Client: The target is a bacterial type II toxin-antitoxin system HicA family toxin: MNTERLLRKIKQGNVNNVALADLHRLLVGLGFDLARVRGSHHVYSHLECREIVNVQEVGGQAKPYQVRQIAHLIDRYNLELEA
The starting minibinder is: GISFRLMDTLFTIQDAHDEGKITIDEFLELVKKEASEADVTHRYDGGILHATIEKDGQILTLMYDYIANQ

Consultant: All structures and binding outcomes here are computed predictions, not laboratory measurements.

Client: True or false: relative to the starting design, our first reference, F4Y+G57E+L60V is predicted to favor binding.

Consultant: False; it is predicted to disfavor binding. Y4 still lies against target R36, V60 against target I52, and E57 only grazes target R50. Yet binder I2 leaves target I52, and binder Q14 loses target H41 and Y65. No single edit clearly accounts for this.

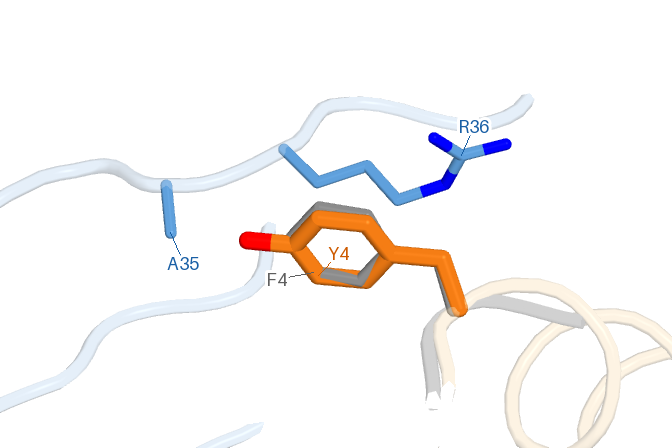
F4Y beside target A35 and R36, with the old side chain gray, the new one orange and target residues blue. Only one of the repeated predictions is pictured each time, with dashes for its possible hydrogen bonds; the text goes by what most predictions agree on, which may be fewer bonds.

Client: Does D15F+I48V strengthen predicted binding?

Consultant: No, predicted binding gets much weaker. In the binder's first helix, D15 hydrogen-bonds to target H41, whereas F15 finds no stable partner. V48 settles against target Y65, but binder Q14 and D18 lose their hydrogen bonds to it. The lost polar contacts probably outweigh the new packing.

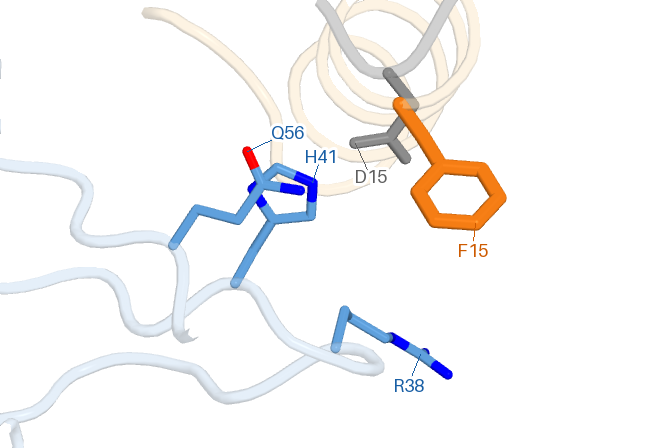
D15F with target R38, H41 and Q56.

Client: What is the expected impact of T12V+E54N?

Consultant: Predicted binding strength drops sharply. In the reference, T12 grazes target R38 and E54 forms a salt bridge with target R50. The edits remove a hydroxyl and a charge, but the variant cannot be placed reliably, so its contacts offer no explanation.

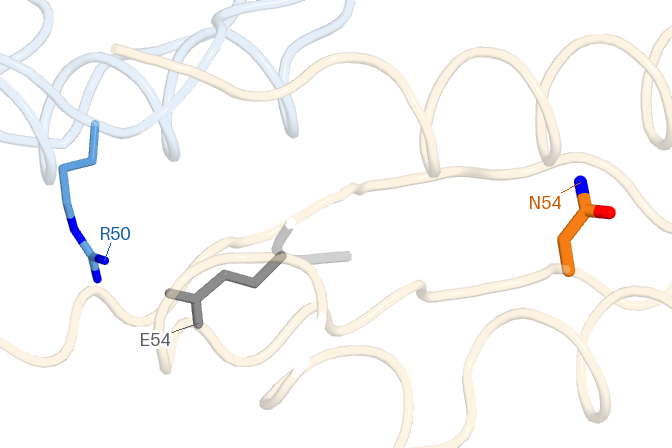
E54N, laid onto the reference pose, with target R50.

Client: Is F4L+D18N tolerated without loss of predicted affinity?

Consultant: No, predicted affinity falls. L4 still meets target R36. Neutral N18 hydrogen-bonds to target Q56 and K63, but lacks D18's salt bridge to K63 and its bond to target Y65. Binder Q14 also loses its contacts. An acid may suit this spot beside a lysine better.

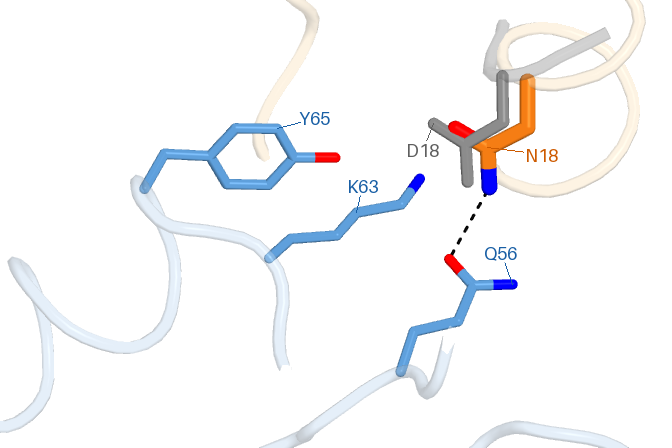
D18N with target Q56, K63 and Y65.

Client: Could D8E+G57R+M63L cost the binder some of its modelled grip?

Consultant: Yes, the modelled grip loosens greatly. D8 forms salt bridges with target R36 and R38; the longer E8 keeps only the one to R36. L63 loses methionine's packing against target Y65 and Q69, and R57 has no lasting contact. The whole pose shifts, making blame hard to assign.

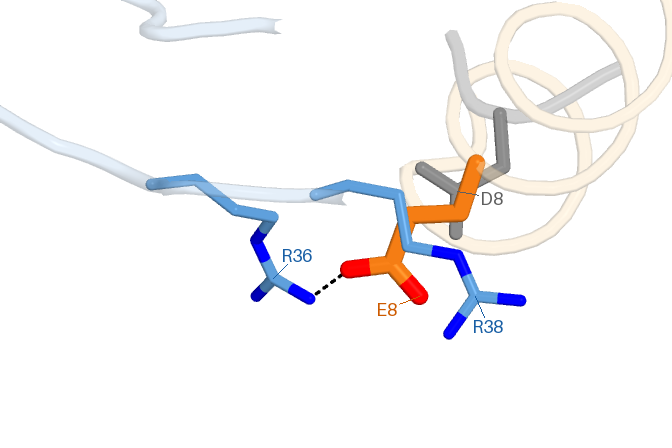
D8E with target R36 and R38.

Client: True or false: D8S+E54L would favor binding in the prediction.

Consultant: False; predicted binding weakens. S8 hydrogen-bonds to target R38 but cannot replace aspartate's salt bridges, and L54 gives up the bridge to target R50. Both edits remove negative charge facing arginines, a likely cause.

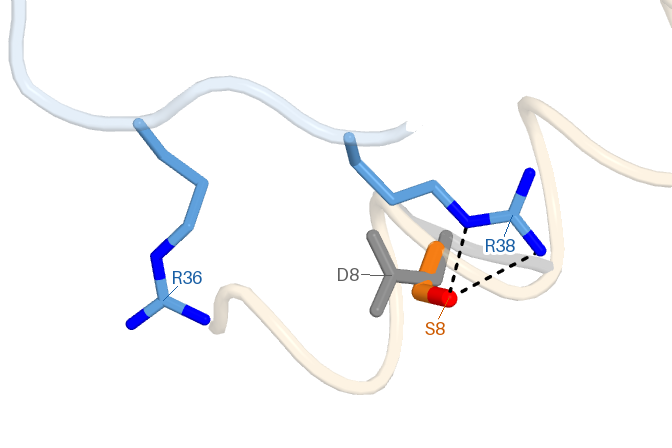
D8S with target R36 and R38.

Client: Does M7K+V31I+G57D strengthen computed binding?

Consultant: No, computed binding gets far weaker. M7 rests on target I52, which K7 hardly reaches, and binder I2 loses that contact too. I31 stays off the interface, and D57 only brushes target R50. A charged lysine plausibly fits this hydrophobic patch poorly.

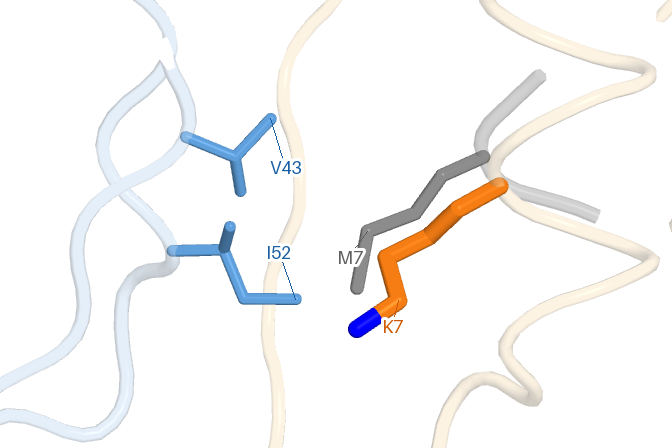
M7K with target V43 and I52.

Client: How does F4D+Q58Y+I59H affect predicted binding strength?

Consultant: Predicted strength decreases, although D4 adds a salt bridge to target R36. In the binder's third strand, Y58 lies against target R50 instead of I52. H59 keeps the backbone hydrogen bonds to both, but loses isoleucine's packing against R50. Binder E54's bridge to R50 also goes, so disruption along this edge may outweigh the gain.

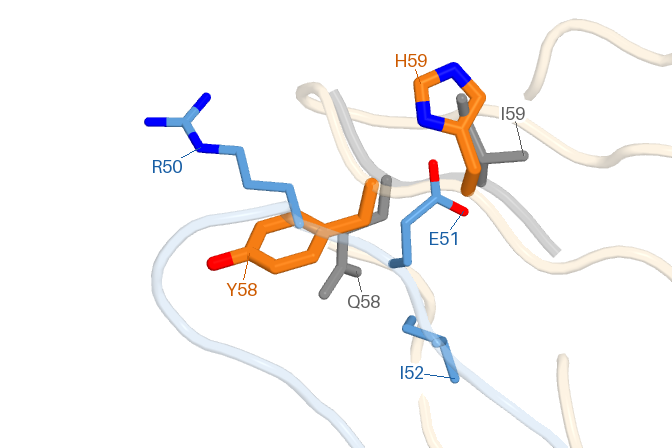
Q58Y+I59H with target R50, E51 and I52.

Client: Is Q14H+H50I+G57D tolerated without loss of expected affinity?

Consultant: Yes, and expected affinity even improves, making this the new reference. H14 stays against target H41 and hydrogen-bonds to target Q56 instead of Y65. Binder I50 packs against target Y65, where histidine had no stable contact, while D57 only skims target R50. Binder F4 and F11 gain contact with target A35 and R38 respectively, though binder D18 loses its hydrogen bonds. Nonpolar cover for the tyrosine may help, but no edit is isolated.

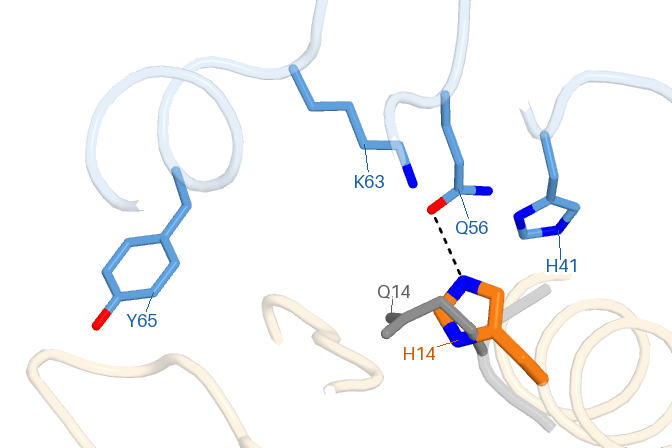
Q14H with target H41, Q56, K63 and Y65.

Client: Could F4L+T12A+D15N cost some predicted grip?

Consultant: Yes, the predicted grip loosens substantially. L4 keeps target R36 but loses A35, and A12 cannot make the hydrogen bond that T12 now offers target R38. N15 still bonds to target H41, but without a charge. These losses may add up.

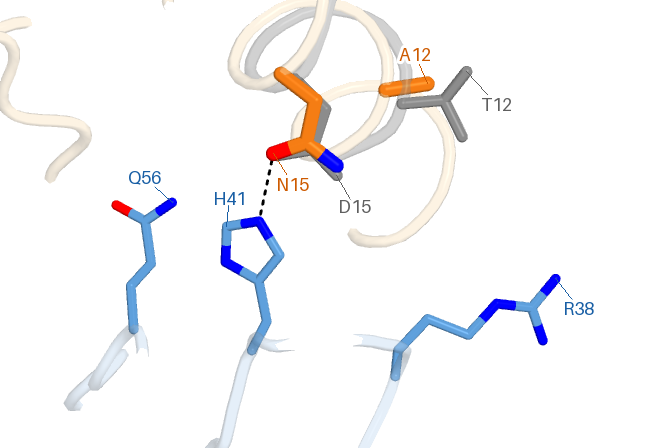
T12A+D15N with target R38, H41 and Q56.

Client: True or false: relative to the reference, H17L+D18E is expected to favor binding.

Consultant: True; predicted binding improves, and both edits join the reference. E18 keeps the salt bridge to target K63 and restores a hydrogen bond to target Q56, plausibly through its longer reach. Binder H14 loses its packing against target H41. Position 17 has no stable target contact either way, though leucine could help by favoring the helix.

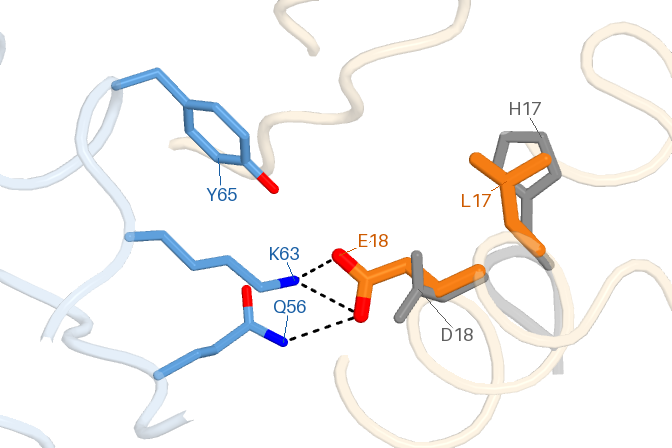
H17L+D18E with target Q56, K63 and Y65.

Client: Does A16M+M63G+A68K strengthen modelled binding?

Consultant: No, modelled binding stays about the same, so the reference stands. Binder positions 16 and 68 remain off the interface. G63 replaces methionine's packing against target Y65 and Q69 with a backbone hydrogen bond to Y65, which may compensate.

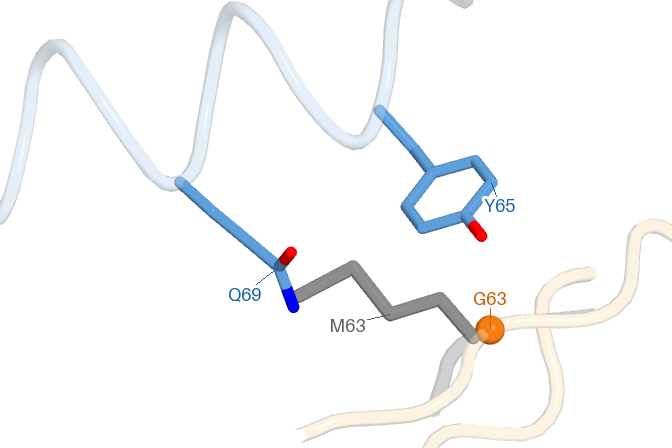
M63G with target Y65 and Q69.

Client: What is the predicted impact of H14N+D15M?

Consultant: Predicted binding strength decreases. N14, like H14 in this reference, only brushes target H41 and Q56. M15 lies against H41 but loses aspartate's hydrogen bond, suggesting that nonpolar contact is a poor substitute here.

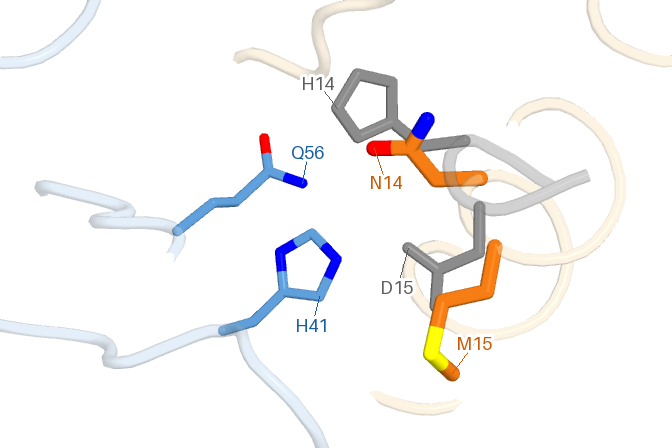
H14N+D15M with target H41 and Q56.

Client: Is D8N+E18R+E54K tolerated without loss of computed affinity?

Consultant: No, computed affinity falls steeply. N8 still touches target R38 but forms no salt bridge. R18 trades the bridge to target K63 for a hydrogen bond to target S40, and K54 disengages from target R50. Replacing acids with neutral or positive groups probably clashes with this basic surface.

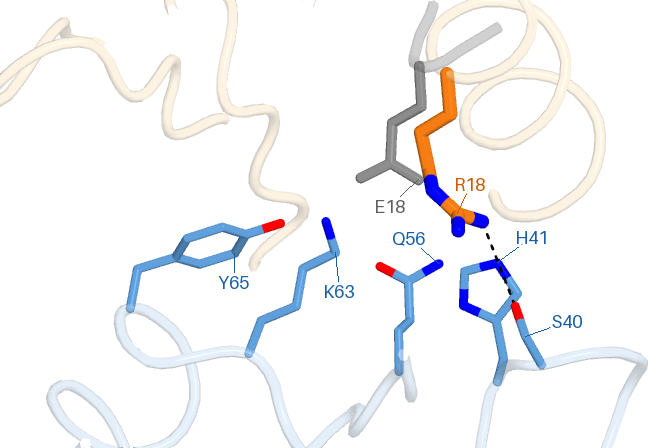
E18R with target S40, H41, Q56, K63 and Y65.

Client: Could E54T+M63G+I67K loosen the expected grip?

Consultant: No, the expected grip stays about as before, and the reference is kept. T54 loses the salt bridge to target R50, G63 again bonds to target Y65 through its backbone, and position 67 has no stable contact. That bridge therefore seems dispensable, at least in this combination.

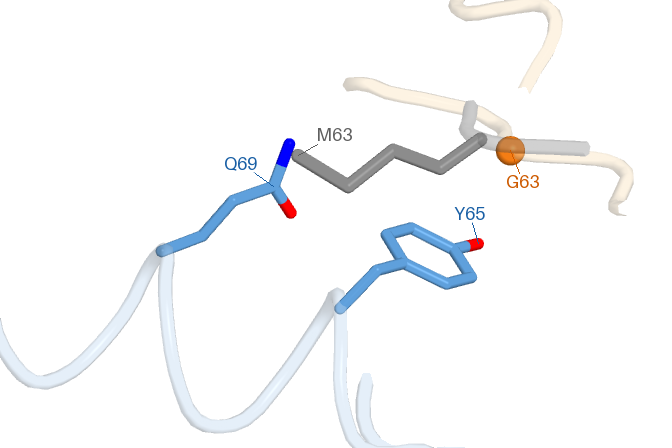
M63G with target Y65 and Q69.

Client: True or false: R5E+K32R would favor predicted binding.

Consultant: False; predicted binding is essentially unaffected, and neither edit is kept. Neither position engages the target before or after, so added negative charge seems to do little without a partner.

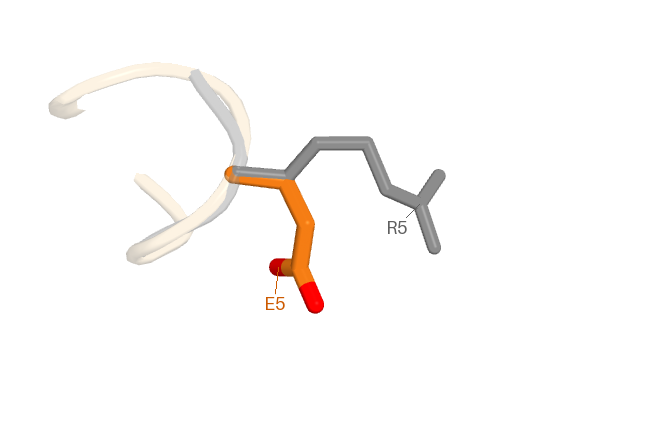
R5E, with no target residue near enough to be drawn.

Client: Does F4Q+D8W strengthen predicted binding?

Consultant: No, predicted binding gets much weaker. Q4 loses phenylalanine's packing against target A35 and scarcely meets R36. W8 spreads over target R36, R38 and V43 but has no salt bridges, and binder F11 loses R38. Bulk apparently cannot make up for the lost charge and packing.

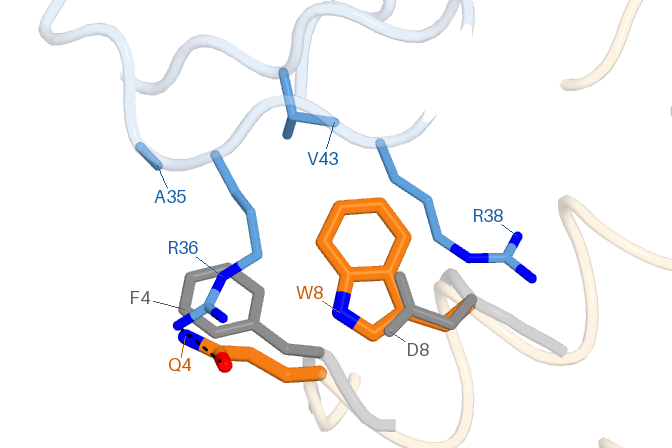
F4Q+D8W with target A35, R36, R38 and V43.

Client: Which design comes out best overall?

Consultant: The one carrying Q14H+H17L+D18E+H50I+G57D, with a confidently modelled interface and better predicted binding than the start: GISFRLMDTLFTIHDALEEGKITIDEFLELVKKEASEADVTHRYDGGILIATIEKDDQILTLMYDYIANQ

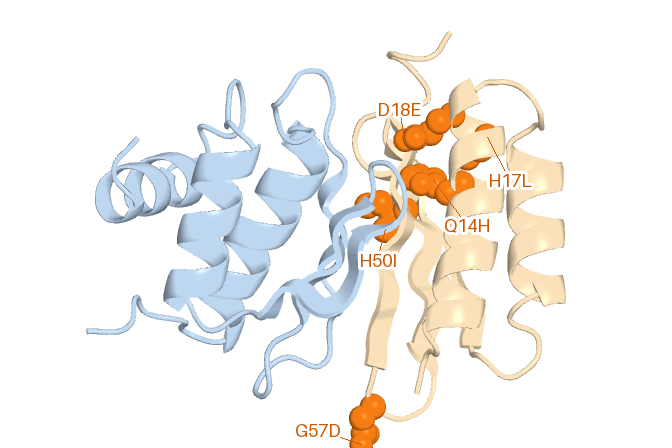
The final complex, with the target pale blue, the binder pale orange and side chains that differ from the start as orange spheres.

Client: What does this target want from a binder?

Consultant: The predictions favor acids facing its basic residues, with nonpolar packing alongside. Edits always come in groups, so individual preferences are inferences.

On the binder's first helix, that means aspartate at 8 for target R36 and R38, aspartate at 15 for target H41, and glutamate at 18 for target Q56 and K63. Threonine at 12 adds a hydrogen bond to target R38. Phenylalanine at 4 covers target A35 and R36, while F11, never edited, sits against target R38, H41, V43 and N54.

Binder I2, M7, Q58 and L60 surround target I52, and binder I59 pairs its backbone with target R50 and I52. Binder I48, M63 and D65 contact target Y65. Position 63 also accepts glycine, and position 54 threonine, although other replacements there come with predicted losses.

The predictions argue against removing the acids at 8, 15 or 18, placing lysine at 7, replacing F4, or disturbing the packing at 58 and 59.